Engineer: The target is a DUF167 domain-containing protein, possibly just one domain of it: MSLDVLVKPGSKHPGLSEEDGMLVLRVRERAIEGAANEACIRALAAAYGVAPSAVALVRGARARRKHFAIRVREKTKGRS

The starting binder is a nanobody, numbered sequentially rather than by an antibody scheme: EVQLVESGGGLVQAGGSLRLSCVASGITLDNNLMAWYRQPPGNERDWVATIVGSIINYADSVKGRFTVSRDNAKNTLYLQMNSLEPEDTATYYCWDYNSNIWGQGTLVTVSS

In silico complex, binder last:
Amino acid sequence: MSLDVLVKPGSKHPGLSEEDGMLVLRVRERAIEGAANEACIRALAAAYGVAPSAVALVRGARARRKHFAIRVREKTKGRS
Amino acid sequence: EVQLVESGGGLVQAGGSLRLSCVASGITLDNNLMAWYRQPPGNERDWVATIVGSIINYADSVKGRFTVSRDNAKNTLYLQMNSLEPEDTATYYCWDYNSNIWGQGTLVTVSS
């Protein structure tokens, strides 16, 4: 699945919310690249129940508006 | 104090429907990211659906059968489950991302 995310860096109150139809991710990290990108990946992985490796930053590595692709786990039955 | 309480679970035959409720206290559900998870007996907790404001996403295994909704006046999150299958048997949990609080769970058993 794909998500457009608006990142607000340097926040005292990190979290995920929706504003005006856009997913907003508040992160403590000040920069909009590097550490902020890693923080987004961890937050989205936790929020959608996937490993961080299943979250890929597709566009916007240096921008506040970022586009992520998330591989949601479709588990083959390991049992039966 | 923040609490999430799930209810509405039970025994249902395959093809049946159930609606689960998650009542929140100590927080407002409004625009927060919340999720439904389920833990099948003897297995890991699996993601079912996430809601944040008007943005809703479903696991592929439940898409088209399950619907998430929210009633802000009742501070309650719902999971409508239709066309239930035995594979849907699990304890269902609601979760609030920002507080990292889980409910205690409600058991759903789907028999063939």

Where does it sit?

Analyst: Against the target's helix at Ala46, Ala47 and Tyr48, and the strands carrying Leu16, Glu18 and Leu23. All three CDRs take part, along with framework residues such as Tyr37 and Trp47. Every structure and outcome here is computed, not measured. Each round is compared with the template, the best design so far.

Engineer: The first round pairs L33F in CDR1 with G53K in CDR2. Binder Leu33 rests on target Leu16 and Ala47, while Gly53 only grazes Glu18.

Analyst: The pair is predicted to improve binding and becomes the template. Phe33 additionally reaches target Leu23 and Tyr48, and Lys53 lies against Glu18, though binder Thr50 loses its hydrogen bond to the Ala47 backbone. Fuller hydrophobic packing or a positive charge near the glutamate could help; neither edit is isolated.

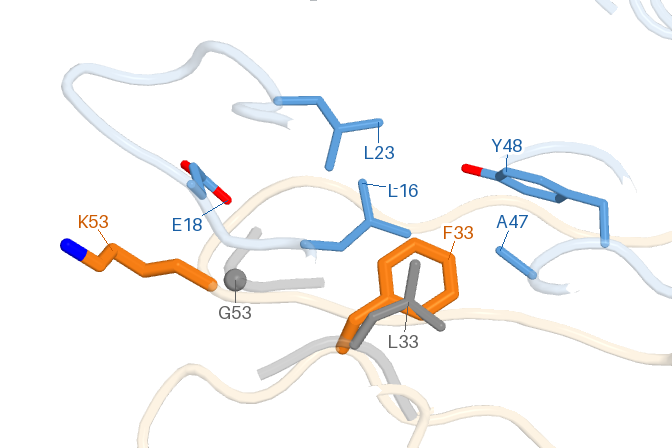
L33F and G53K near target Leu16, Glu18, Leu23, Ala47 and Tyr48, with old side chains gray, new ones orange and target residues blue. The close-ups each come from a single predicted structure, whose polar contacts are dashed; a bond that most other predictions lack is treated as absent in the text.

Engineer: What about F33L with S54R? Phe33 has those four hydrophobic contacts, and binder Ser54 hydrogen-bonds to target Glu18 through backbone and side chain.

Analyst: Together they are predicted to impair binding severely, leaving no reliable pose. Arginine may be too long to replace serine's close hydrogen bond, but the two effects can't be separated.

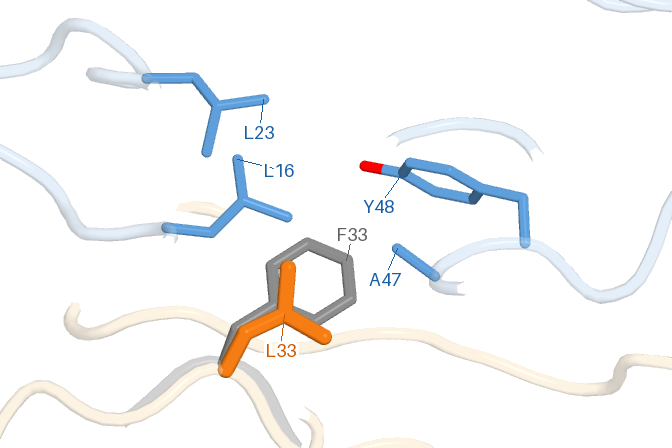
F33L beside target Leu16, Leu23, Ala47 and Tyr48.

Engineer: And T50W, in CDR2? The binder's threonine leans on target Tyr48.

Analyst: It is predicted to impair binding greatly, and the nanobody's placement becomes uncertain. The large indole may not fit among this template's surrounding side chains.

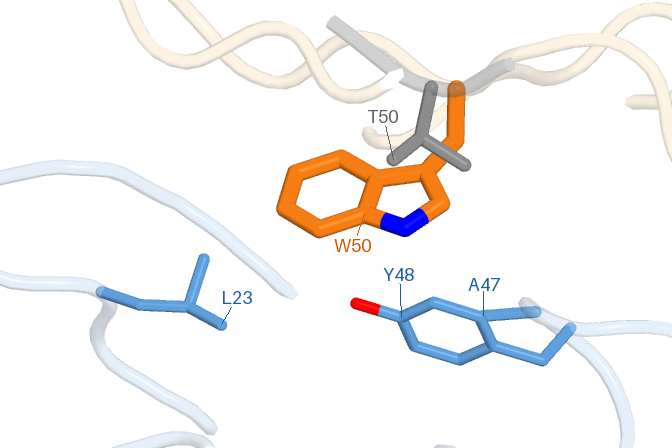
T50W near target Leu23, Ala47 and Tyr48.

Engineer: V52A trims a CDR2 valine that touches target Ser17 and Glu18.

Analyst: Predicted binding is about the same, so the template keeps valine. Alanine retains only the Glu18 contact, while binder Asn31 and Phe33 gain backbone hydrogen bonds to target Glu18 and Leu16, respectively. These may offset the lost packing.

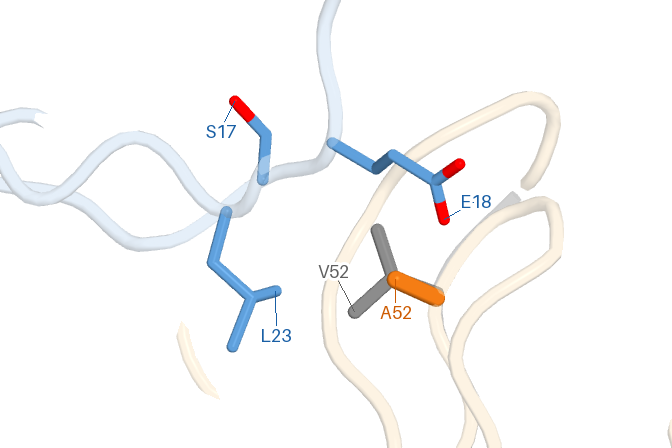
V52A beside target Ser17, Glu18 and Leu23.

Engineer: Next come T50S, S54M and Y97D together. Thr50 meets target Tyr48, Ser54 bonds to Glu18, and Tyr97, in CDR3, covers Gly15, Leu16 and Ala47.

Analyst: The trio is predicted to impair binding sharply, with no dependable pose. Methionine lacks serine's hydroxyl, and aspartate brings charge to a nonpolar patch, but any of the three could be responsible.

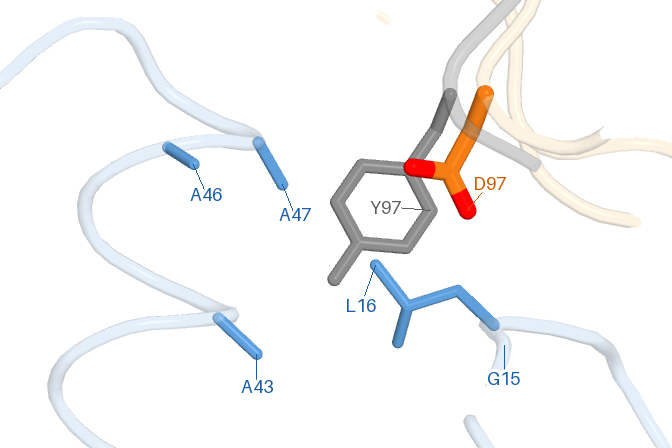
Y97D laid onto the template's pose, near target Gly15, Leu16, Ala43, Ala46 and Ala47.

Engineer: What does N32G do? That CDR1 asparagine has no lasting contact with the target.

Analyst: It is predicted to impair binding heavily, and no clear pose emerges. Contacts don't explain this. Glycine might loosen the loop that positions binder Phe33.

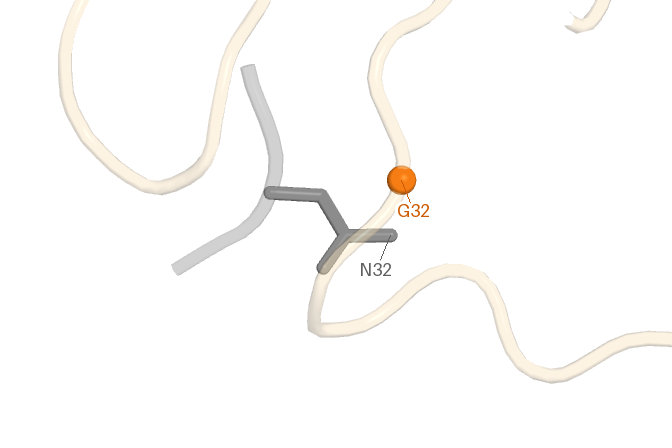
N32G, with no target residue close enough to draw.

Engineer: Then I55L, in CDR2. Binder Ile55 packs against target Glu18, Met22 and Leu23, and its backbone bonds to Glu18.

Analyst: Predicted binding is essentially unchanged, and isoleucine stays. Leucine preserves all those contacts and adds target Gly21, so either branched hydrophobic shape seems to serve.

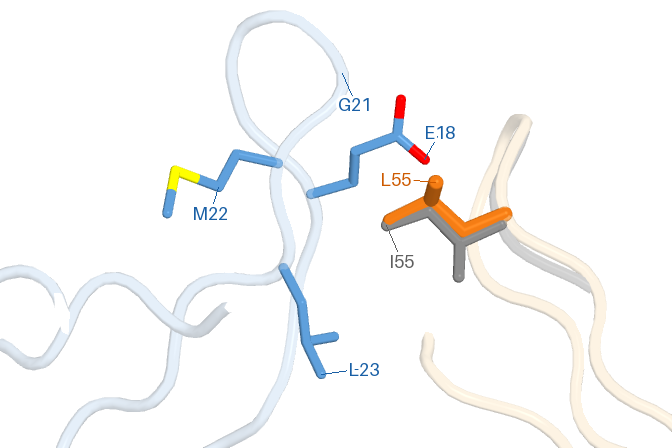
I55L among target Glu18, Gly21, Met22 and Leu23.

Engineer: How about F33D, replacing the binder's ring against target Leu16, Leu23, Ala47 and Tyr48?

Analyst: That is predicted to impair binding drastically, with no trustworthy pose. Burying a carboxylate there would probably cost it its water without supplying a compensating charge.

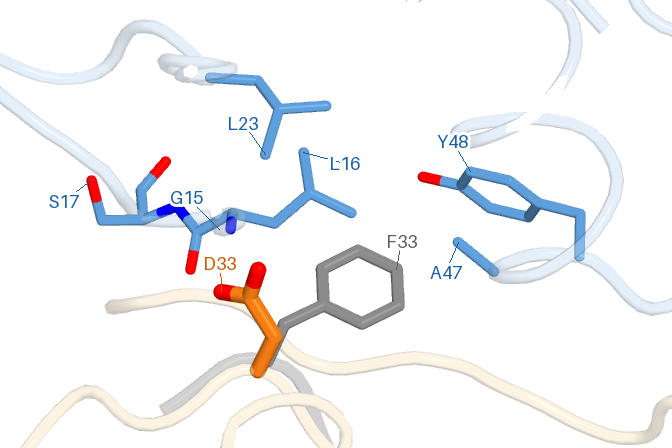
F33D laid onto the template's pose, near target Gly15, Leu16, Ser17, Leu23, Ala47 and Tyr48.

Engineer: Now V52Q with I55P. Val52 touches target Ser17 and Glu18; Ile55 has its backbone bond to Glu18 and its packing around Leu23.

Analyst: The combination is predicted to impair binding greatly, and the pose is unresolved. Proline has no backbone NH to donate and glutamine may crowd the strand, though neither is tested alone.

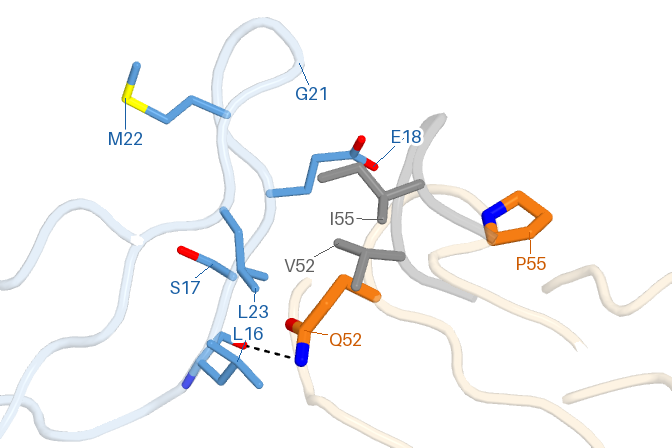
V52Q and I55P near target Leu16, Ser17, Glu18, Gly21, Met22 and Leu23.

Engineer: Y97R changes only the binder tyrosine lying over target Gly15, Leu16 and Ala47.

Analyst: Arginine is predicted to impair binding severely, giving no credible pose. A flexible, charged chain likely covers this nonpolar surface less well than a flat ring.

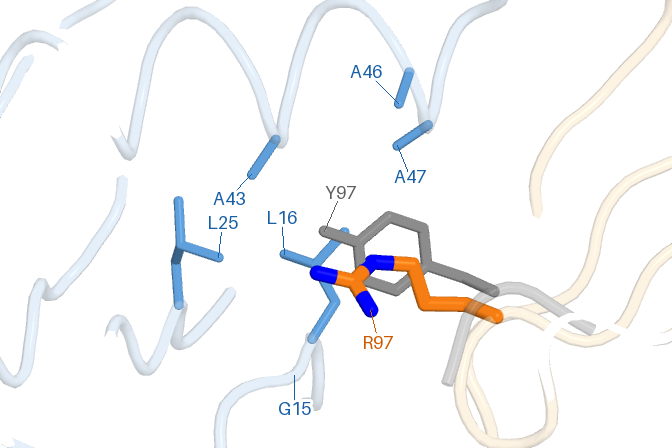
Y97R laid onto the template's pose, near target Gly15, Leu16, Leu25, Ala43, Ala46 and Ala47.

Engineer: And Y97G, removing that side chain from the same patch?

Analyst: This too is predicted to impair binding sharply, with no settled placement. Since glycine adds no charge, losing the ring itself appears costly, perhaps along with some loop rigidity.

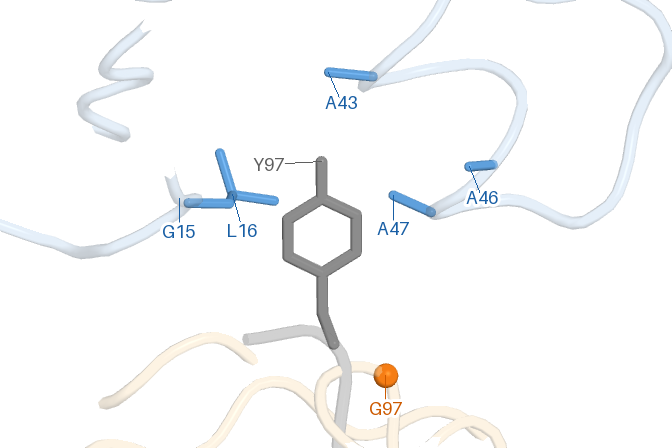
Y97G near target Gly15, Leu16, Ala43, Ala46 and Ala47.

Engineer: What about W95F with Y97I? In CDR3, Trp95 rests on target Ala47, beside Tyr97's patch.

Analyst: They are predicted to impair binding heavily, and no firm pose remains. Both stay hydrophobic but shrink, possibly leaving gaps over the target's small residues. Their separate shares are unknown.

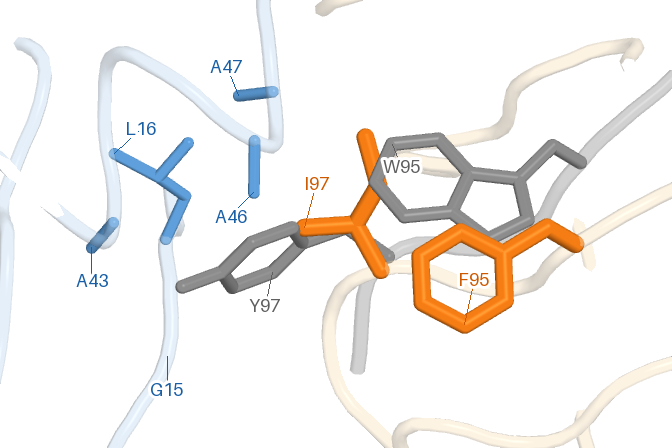
W95F and Y97I near target Gly15, Leu16, Ala43, Ala46 and Ala47.

Engineer: Y97H puts a different ring where the tyrosine meets target Gly15, Leu16 and Ala47.

Analyst: Histidine is predicted to impair binding greatly, again without a reliable pose. Its smaller, more polar ring suggests that aromatic character alone is insufficient.

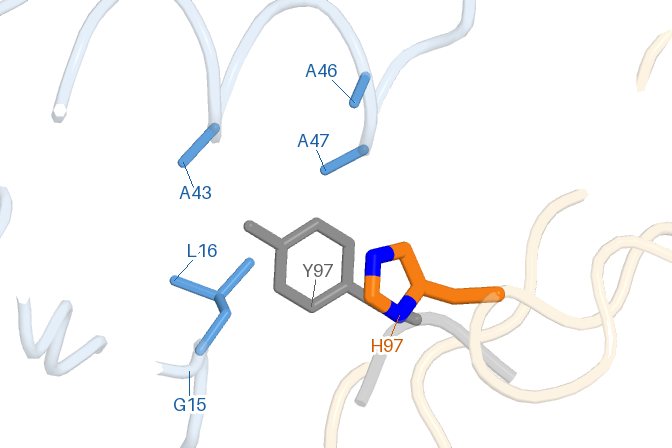
Y97H near target Gly15, Leu16, Ala43, Ala46 and Ala47.

Engineer: Take V52N with Y97M, changing the binder's contacts with target Ser17 and Glu18 and with that same patch.

Analyst: These are predicted to impair binding drastically, leaving the pose uncertain. Methionine lacks tyrosine's broad face, which fits the other results at 97, although the polar asparagine may contribute.

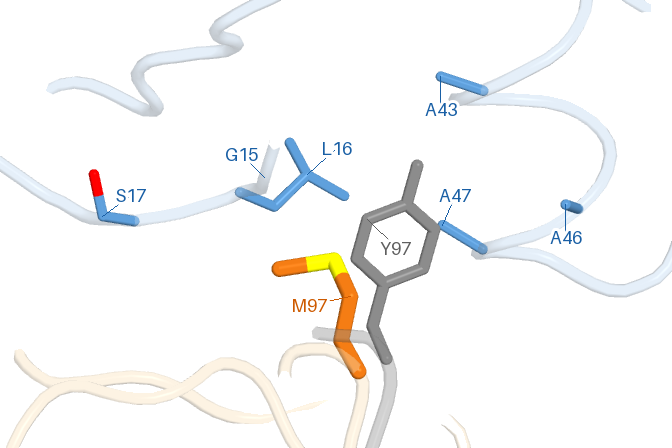
Y97M laid onto the template's pose, near target Gly15, Leu16, Ser17, Ala43, Ala46 and Ala47.

Engineer: Now T50W, V52A and N98S. Thr50 touches target Tyr48, Val52 touches Ser17 and Glu18, and Asn98, in CDR3, bonds to the Leu16 backbone.

Analyst: This set is predicted to improve binding, and all three enter the template. Trp50 packs against target Leu3, Leu23 and Tyr48 and hydrogen-bonds to Tyr48. Ala52 just brushes the target, Ser98 makes no stable contact, and binder Phe33 and Tyr97 let go of Tyr48 and Ala47, respectively. T50W alone is strongly unfavorable, so its neighbors evidently matter. Alanine may make room for the indole, but a role for N98S can't be excluded.

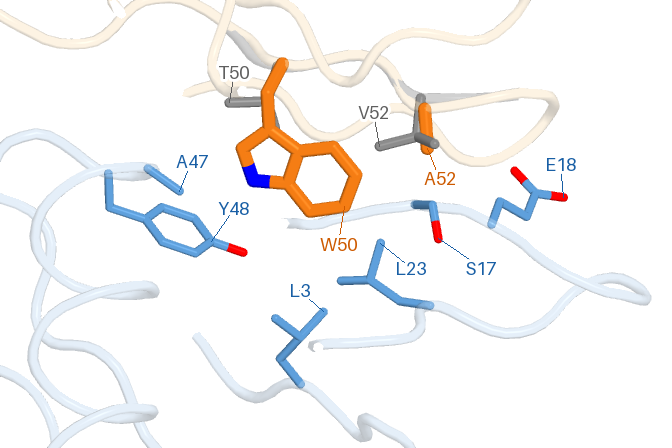
T50W and V52A near target Leu3, Ser17, Glu18, Leu23, Ala47 and Tyr48.

Engineer: From there, F33W, W50P and Y97L? Phe33 contacts target Leu16, Leu23 and Ala47, Trp50 has its new contacts, and Tyr97 covers Gly15 and Leu16.

Analyst: They are predicted to impair binding severely, with no convincing pose. Two aromatic contacts go, proline may distort the binder's strand, and Trp33 could be too bulky. No single cause can be assigned.

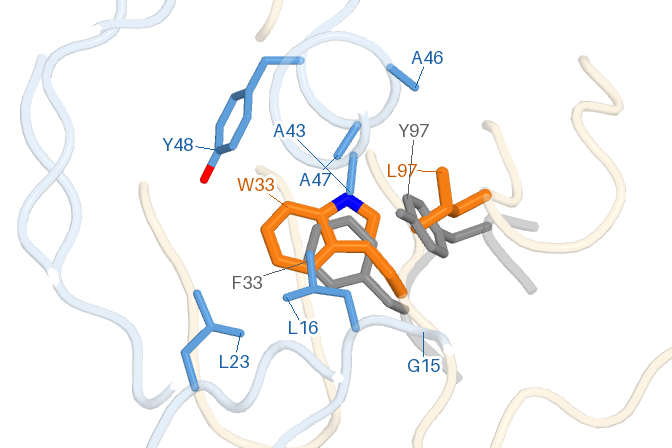
F33W and Y97L near target Gly15, Leu16, Leu23, Ala43, Ala46, Ala47 and Tyr48.

Engineer: And F33L by itself, where the binder's ring meets target Leu16, Leu23 and Ala47?

Analyst: It is predicted to improve binding and is carried forward. Leucine keeps all three contacts and adds a backbone hydrogen bond to target Leu16. Binder Asn31 also bonds to the Glu18 backbone, and Trp47 to that of Ala47. With Trp50 present, a smaller side chain may let the backbones settle closer. The earlier, unfavorable F33L comes with S54R and without Trp50, so context seems decisive.

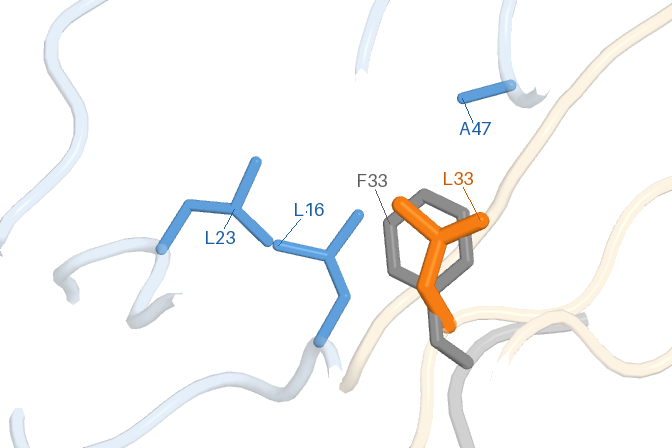
F33L against target Leu16, Leu23 and Ala47.

Engineer: Which design is best overall?

Analyst: That latest template, carrying T50W, V52A, G53K and N98S, with Leu33 restored: EVQLVESGGGLVQAGGSLRLSCVASGITLDNNLMAWYRQPPGNERDWVAWIAKSIINYADSVKGRFTVSRDNAKNTLYLQMNSLEPEDTATYYCWDYSSNIWGQGTLVTVSS

It is predicted to improve binding greatly over the start, and its modelled interface is confident.

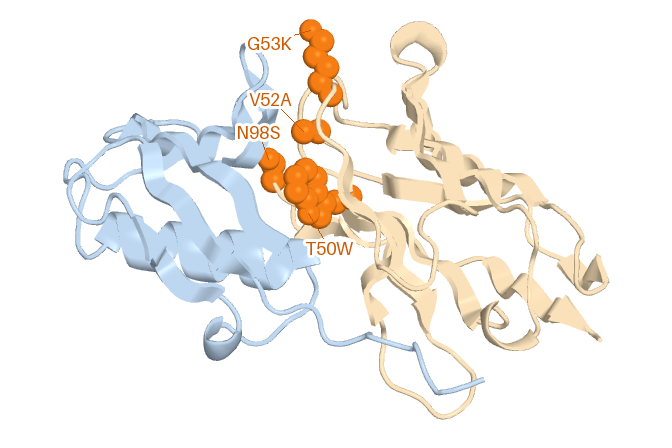
The final complex, target pale blue and binder pale orange, with side chains that differ from the start as orange spheres.

Engineer: So what does this target want from a binder?

Analyst: The predictions favor hydrophobic cover and backbone hydrogen bonds. On the binder, that means leucine at 33 against target Leu16, Leu23 and Ala47, and tryptophan at 50 against Leu3 and Tyr48, accompanied by Ala52 and Ser98. Tyr97 supplies a broad ring over target Gly15 and Leu16, while Trp95 and framework Tyr37 and Trp47 hold the helix end. Target Glu18 is gripped by binder Asn31, Lys53, Ser54 and residue 55, where isoleucine or leucine serves.

They disfavor replacing Tyr97, aspartate at 33, glycine at 32, and introducing Trp50 alone. Proline in CDR2 and long side chains at 54 also look risky, though they appear only alongside other edits.